# Shaping a minibinder at a pyrophosphokinase surface

The target is 2-amino-4-hydroxy-6-hydroxymethyldihydropteridine pyrophosphokinase.

Target sequence: MAAKVSAFIGIGANLGDARVQVEQALAALARLPQSRLTAQSRLFRTAPVDAGGDDFINAVARIETELPAPALLEQLQALELAAGRERPFRNAPRTLDLDLLLYGDQVIDTPALTVPHPRLAQRAFALIPLLQIDPFISIPGHGAAHQFVPRVADQAITKL

Starting binder: MKVRISREKLREILDEISGGDPDVDIDDFEFTPKVIRFLLRLRKTITRPWNKKTLRLFFLAVE

This is the structural model for those sequences.
Amino acid sequence: MAAKVSAFIGIGANLGDARVQVEQALAALARLPQSRLTAQSRLFRTAPVDAGGDDFINAVARIETELPAPALLEQLQALELAAGRERPFRNAPRTLDLDLLLYGDQVIDTPALTVPHPRLAQRAFALIPLLQIDPFISIPGHGAAHQFVPRVADQAITKL
Amino acid sequence: MKVRISREKLREILDEISGGDPDVDIDDFEFTPKVIRFLLRLRKTITRPWNKKTLRLFFLAVE
């Protein structure tokens, strides 16, 4: 009933000391209730998707968790909010993004949560760190994740 | 399968994955036994040829 599930969390930051922000997020993920950090990728630097701005620092974490996906999402949102509070001004956009990329082999499609993350296969900054953890992982409903590498090959990404 | 692989055999593996793309140069990549095992598995699972940019991106993950 309270089965353990491997979930994959996308992590990104581009404001302040983005490397420190990502490292602190990894540490916070390791302390989530009913959860255990089981793998993490290297840190990567990537170009911002839309606007000019600072590069992102990205990583992916794998956690083993007993939390249901909605509860895990609430925990991730709480971590994002806490990271925003550590900055003194209110008008800044969020400095930390935490995305639920995969939750076991489940396909979830509710107003609050879409898993696999709908843009996972379109983003090198999520796909490449995921593949570093498990090069032959499948994306439920879509097949092997590595088959999507050609679709993101023009996106700038470097390993730190 | 752990094999010391000649430069010629590595070229053949890359040609199979890349569909013979002339822009794919064996000297642009670093081959470890781990990487070679992944390439051997990859050639059995891909559904279309991979160009140089795609190969570089995959190597970024598996190196």
């Amino acid at each position: 009933m309270a089965a353990k599930v491997s979930a994959f969390i996308g992590i990104g930051a581009n404001l302040g000391d983005a490397r420190v922000q990502v490292e602190q997020a990894l540490a916070a993920l390791a302390r989530l209730p009913q959860s255990r950090l089981t793998a993490q990728s290297r840190l990567f630097r990537t170009a911002p998707v839309d606007a000019g701005g600072d590069d992102f620092i990205n990583a992916v974490a794998r956690i083993e968790t007993e939390l249901p996906a909605p509860a895990l999402l609430e925990q991730l949102q709480a971590l994002e909010l806490a990271a925003g509070r550590e900055r003194p001004f209110r008008n800044a956009p969020r400095t930390l993004d935490l995305d639920l990329l995969l939750y076991g082999d489940q396909v979830i499609d509710t107003p609050a949560l879409t898993v696999p993350h709908p843009r996972l296969a379109q983003r090198a900054f999520a796909l490449i760190p995921l593949l570093q953890i498990d090069p032959f992982i499948s994306i439920p409903g879509h097949g092997a994740a590595h088959q999507f590498v050609p679709r993101v090959a023009d996106q700038a990404i470097t390993k730190l | 399968m752990k094999v010391r692989i000649s430069r010629e055999k590595l070229r053949e593996i890359l040609d199979e994955i890349s569909g013979g793309d002339p822009d794919v140069d064996i000297d642009d990549f670093e081959f470890t036994p781990k990487v070679i095992r992944f390439l051997l598995r990859l050639r059995k699972t891909i559904t279309r040829p991979w160009n140089k940019k795609t190969l570089r991106l995959f190597f970024l993950a598996v190196e």

All structures and binding effects here are inferred by computation rather than observed.

## Helices 2 and 3

What would you expect from F38->L, L57->F and F58->N in the starting binder? Expect far weaker predicted binding, with no reliable placement on the target. In the template, meaning the best design so far, F38 rests on target P135 and F136, while L57 nestles among target I128, V149, V152 and A153. A ring may crowd that nonpolar site, though the mutations cannot be judged separately.

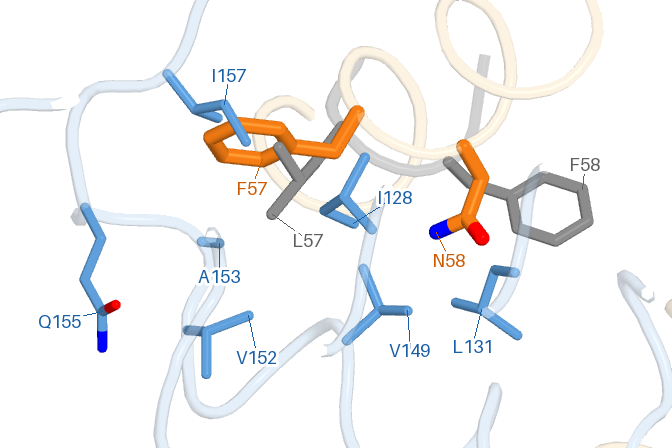
L57->F and F58->N overlaid on the template's pose near target I128, V149 and V152, with old side chains gray, new ones orange and target residues blue. Throughout, dashed lines are the polar contacts of just the one model drawn; some don't hold up in repeat predictions, and the text doesn't count them.

Do R41->E, L42->P and W50->F reduce the binder's hold? Yes, the predicted hold is greatly reduced, and the docking becomes uncertain. The original residues lie against target F136, H146 and P150, respectively. Proline inside helix 2 is a natural suspect, since it cannot donate a backbone hydrogen bond.

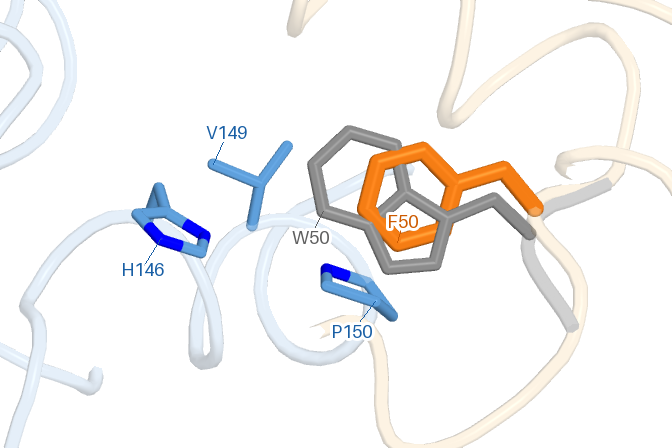
W50->F beside target H146, V149 and P150.

Are R41->Q, L57->F, L60->F and E63->H likely to make the binder stickier? No, it is predicted to be far less sticky, with no dependable pose. The template's L60 sits against target F44, I157 and K159, so two well-packed leucines in helix 3 become rings at once, perhaps too much bulk.

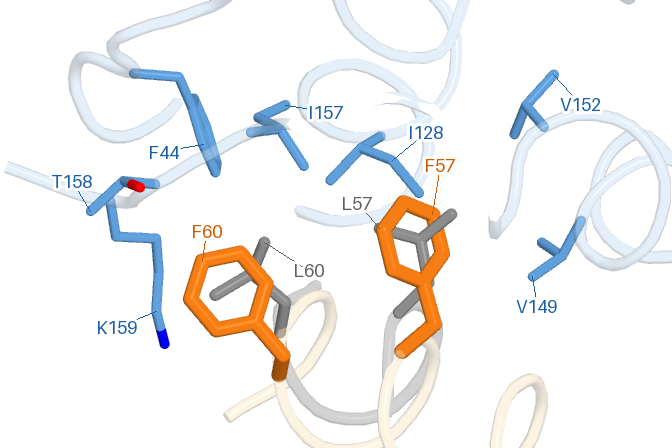
L57->F and L60->F with target F44, I128, V149 and I157.

How do R41->T, L57->V, F58->N and E63->Q affect the favourability of binding? The computed favourability drops sharply, and no clear complex emerges. Valine may be too short to fill L57's site, and it suits helices less well. Losing R41's contact with target F136, or the F58 ring that grazes target H146 and V149, could also matter.

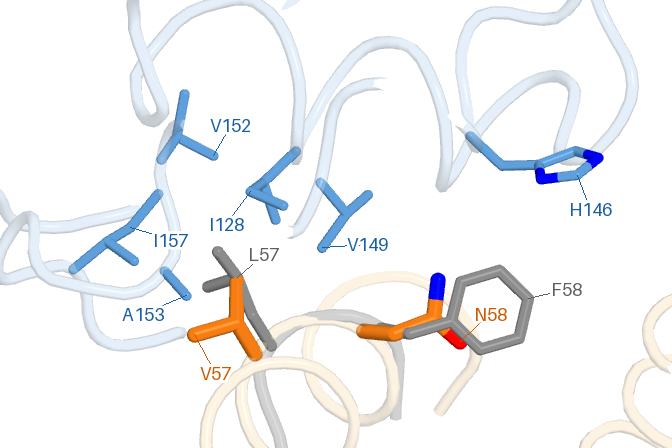
L57->V and F58->N near target I128, H146, V149 and V152.

## The connecting loop and its flanks

What would you expect from R11->Q, T47->K and T54->D? Expect stronger predicted binding, so this variant becomes the template. In the loop, K47 reaches target Q147, which T47 did not, and W50 gains contact with target V149. Binder position 54 gives up V149 but keeps P150, while position 11 has no lasting contact either way. The added loop packing may help, as may aspartate's affinity for the start of a helix.

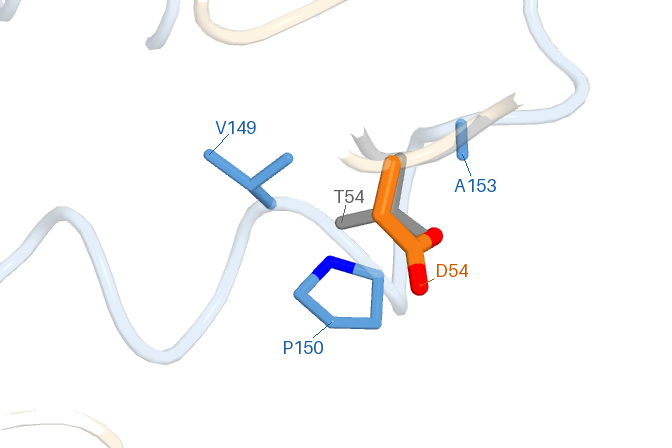
T54->D with target V149, P150 and A153.

Do L42->M, R48->S and L60->Q loosen the hold? Yes, the modelled hold is far looser. M42 still meets target H146, and binder position 48 makes no steady contact before or after. Q60 adds a hydrogen bond to the backbone of target K159 but loses leucine's packing on F44, I128 and I157. That polar bond seems poor compensation for lost nonpolar contact.

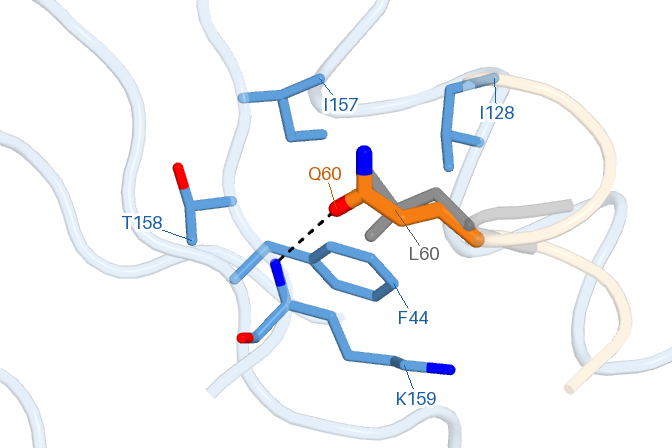
L60->Q with target F44, I128, I157 and K159.

Would R41->T, L42->I and K53->L make the binder stickier? No, much less sticky by prediction, and without a settled position. Threonine and isoleucine branch close to the backbone, which may strain helix 2 where it meets target F136 and H146. The template's K53 only brushes target A153 and D154.

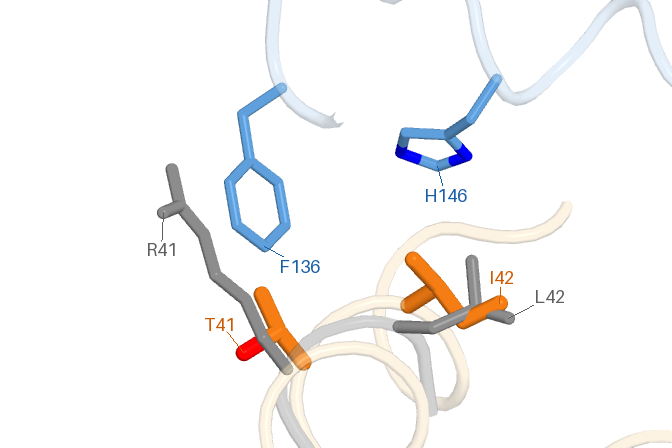
L42->I and R41->T beside target F136 and H146.

What do L42->Y, I46->E, R48->V and L60->Y do to the favourability of binding? It goes down in the model. Y42 retains target H146, E46 loses isoleucine's light contacts, and V48 stays clear. Y60 exchanges target F44, I128 and I157 for T158 and another hydrogen bond to K159. Binder T45 loses its hydrogen bonds and A61 leaves target L131. Despite new contacts from binder K34, F38 and F58, this suggests a poorer fit.

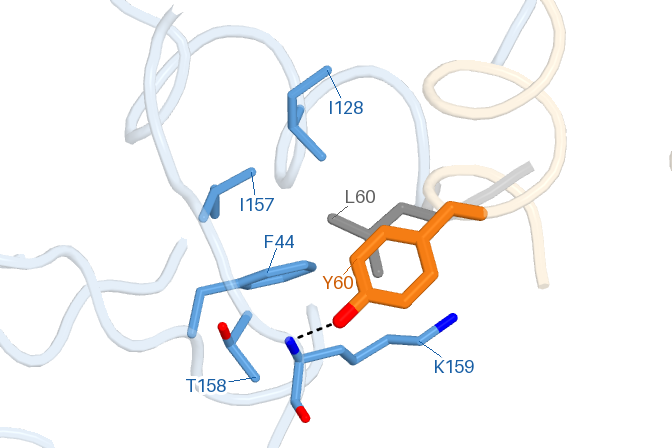
L60->Y with target F44, I157, T158 and K159.

## Around target L131, P135 and F136

What would you expect from T45->L and A61->I? Expect weaker predicted binding. L45 trades hydrogen bonds to target H146 and Q147 for packing on F136. I61 adds target I128 and P135 to alanine's contact with L131, but its neighbours pay: L60 loses target I157 and its backbone bond to K159, and V62 loses P135. The larger side chain may prop helix 3 away.

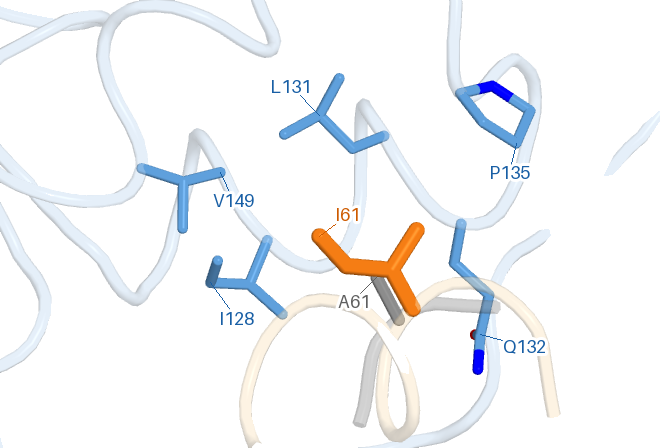
A61->I among target I128, L131, Q132 and P135.

Do K47->A, L57->Y and L60->I weaken the hold? Yes, greatly, according to the prediction. A47 replaces packing on target Q147 with a backbone hydrogen bond. Y57 bonds to the backbone of target A153 and Q155 but abandons V149 and V152, while I60 loses packing on I157 and K159. Shape appears to matter here, beyond simply being hydrophobic.

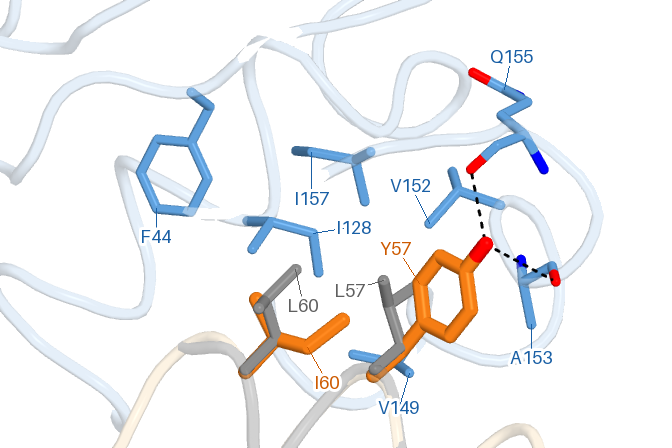
L57->Y and L60->I with target F44, V149, V152, Q155 and I157.

Are F38->Y and R43->A likely to make the binder stickier? Yes, it is predicted to be stickier, and both mutations join the template. Y38 keeps an aromatic ring on target P135 and F136, and binder position 43 stays out of contact. A61 gains a backbone hydrogen bond to target Q132 while T45 loses one to Q147. These contacts do not clearly explain the gain.

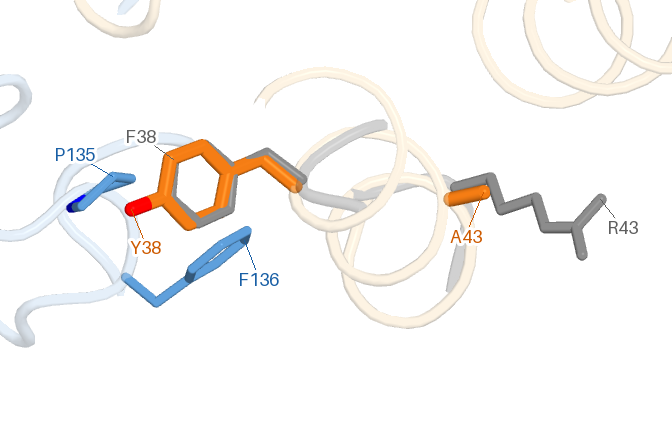
F38->Y and R43->A, shown with target P135 and F136.

How does the favourability of binding respond to V35->S, T45->V, W50->F and V62->I? The computed favourability goes up, giving a new template. V45 swaps a hydrogen bond to target H146 for packing on F136. F50 keeps target V149 and P150 but releases H146, I62 stays on P135, and S35, like V35, has no steady partner. Binder E63 gains a salt bridge with target K159, and A61 now packs on Q132 instead of hydrogen bonding, though L60 loses packing on F44 and K159.

No single mutation can claim the credit. Notice, however, that W50->F also appears alongside L42->P, so its companions probably account for that earlier loss.

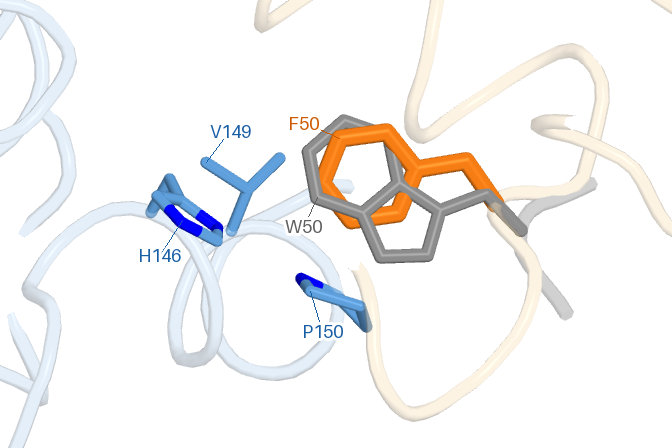
W50->F with target H146, V149 and P150.

## From target H146 to K159

What would you expect from L42->E, K47->R, F50->Q and L60->F? Expect far weaker predicted binding and no trustworthy pose. L42 now spans target F136 and H146, and F50 covers V149 and P150. Polar replacements probably suit these surfaces poorly, and the leucine against target I157 changes shape too.

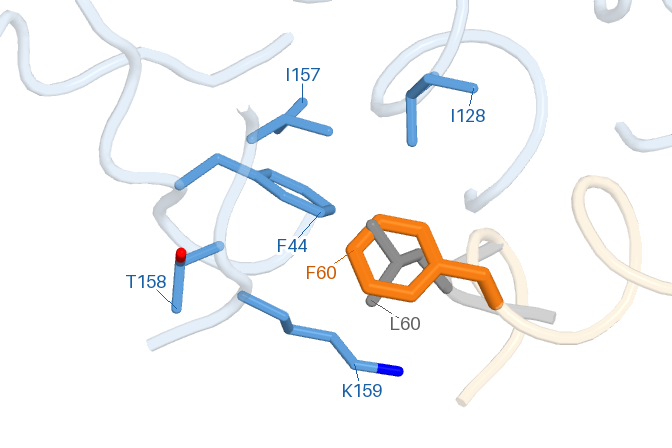
L60->F near target F44, I128, I157 and K159.

Do L42->R, K47->R, F58->L and L60->E reduce the hold? Yes, the predicted hold falls steeply, leaving the placement unresolved. Charges replace the leucines against target F136 and I157, and burying a charge without a partner is costly. K47 has no steady contact to lose in this template.

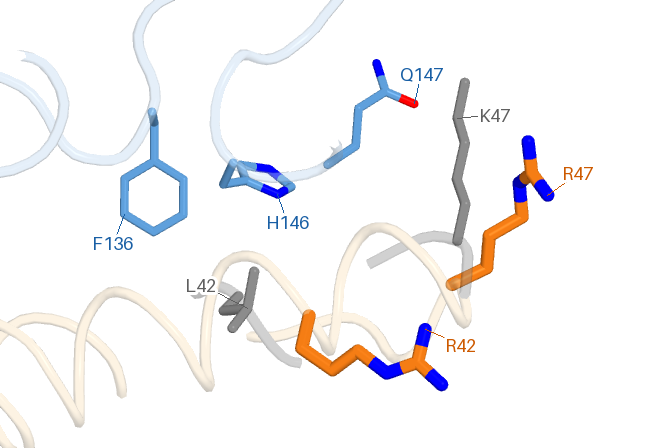
L42->R and K47->R overlaid on the template's pose beside target F136, H146 and Q147.

Might R41->M, F50->L and F58->M make the binder stickier? No, the model makes it far less sticky and finds no convincing arrangement. All three replacements are nonpolar, but leucine lacks F50's flat face for target P150, and methionine lacks R41's broad charged tip for F136. F58 only skims the target, so it may instead support the binder's fold.

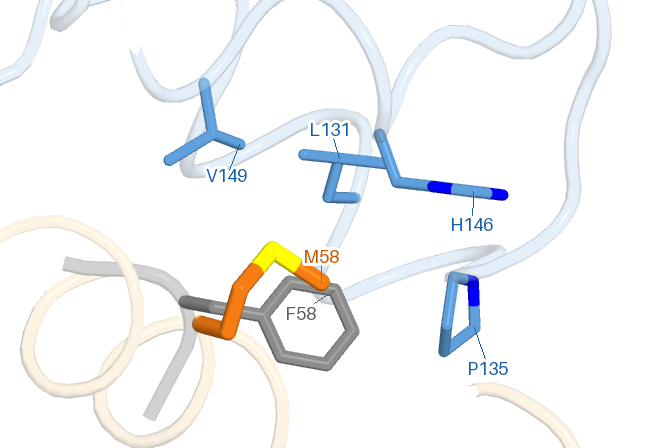
F58->M near target L131, P135, H146 and V149.

How is the favourability of binding affected by L42->Q, V45->L, K53->R and L60->G? It falls heavily in the prediction, with no secure docking. Two contacts with target F136 and one with A153 are altered. Glycine also removes the side chain against target I157 and may fray helix 3.

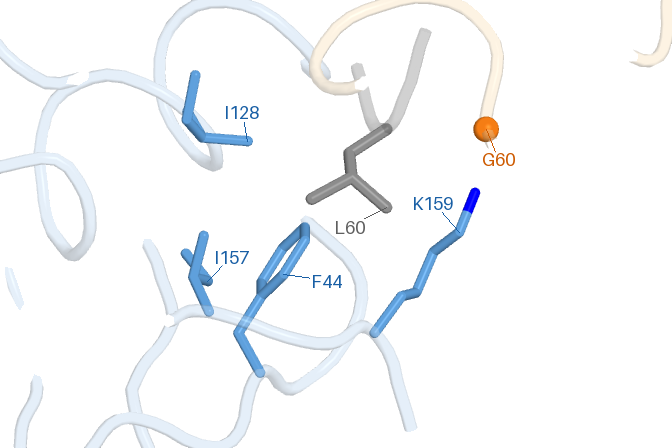
L60->G overlaid on the template's pose with target F44, I128, I157 and K159.

What would you expect from R41->H, L42->A, F58->N and E63->K? Expect far weaker predicted binding, again without a credible pose. The shorter H41 and A42 probably cover target F136 less well, and K63 puts a like charge where E63 paired with target K159.

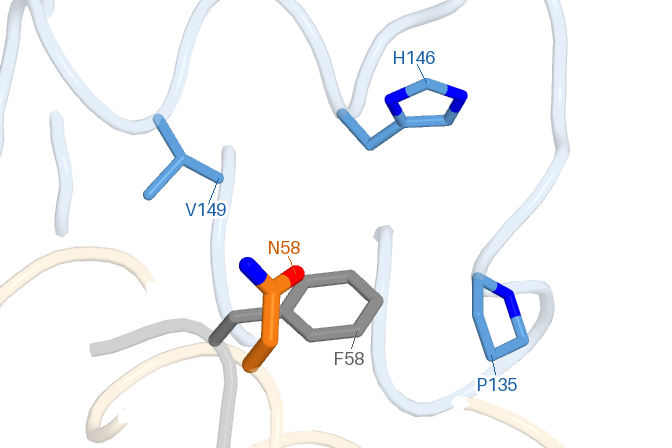
F58->N overlaid on the template's pose near target P135, H146 and V149.

## What the predictions favor

The best design carries R11->Q, V35->S, F38->Y, R43->A, T45->V, T47->K, W50->F, T54->D and V62->I. Its predicted binding is far better than the start's, and its interface is modelled with confidence.

Best binder: MKVRISREKLQEILDEISGGDPDVDIDDFEFTPKSIRYLLRLAKVIKRPFNKKDLRLFFLAIE

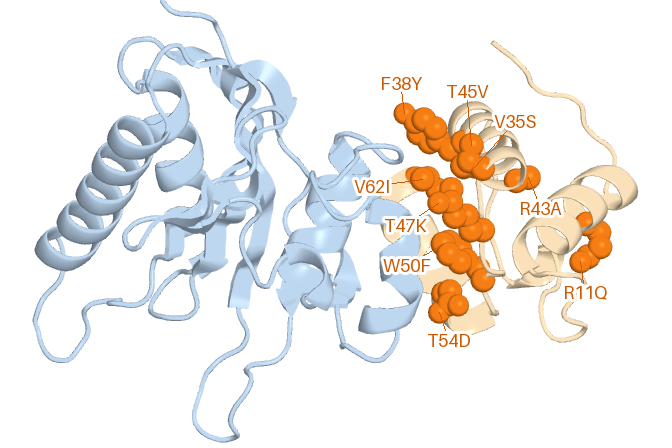
The whole complex, with the target pale blue, the binder pale orange and side chains that differ from the start as orange spheres.

Because mutations always come in groups, preferences at single positions remain inferences. The predictions favor close, largely nonpolar packing. Around target P135, F136 and H146, that means an aromatic ring at binder position 38, arginine at 41, leucine at 42 and compact valine at 45. Target V149 and P150 suit an aromatic at 50, with D54 alongside.

In helix 3, the predictions favor leucine at 57 among target I128, V149, V152 and A153, and leucine at 60 against I157. Small A61 fits against target L131, a branched nonpolar residue at 62 covers P135, and acidic E63 pairs with K159.

Be wary of replacing binder R41, L42, L57, F58 or L60, since every variant that does so fares worse in the predictions. Avoid proline within helix 2, extra bulk at 61, and hydrogen bonds gained at the expense of the leucines' packing.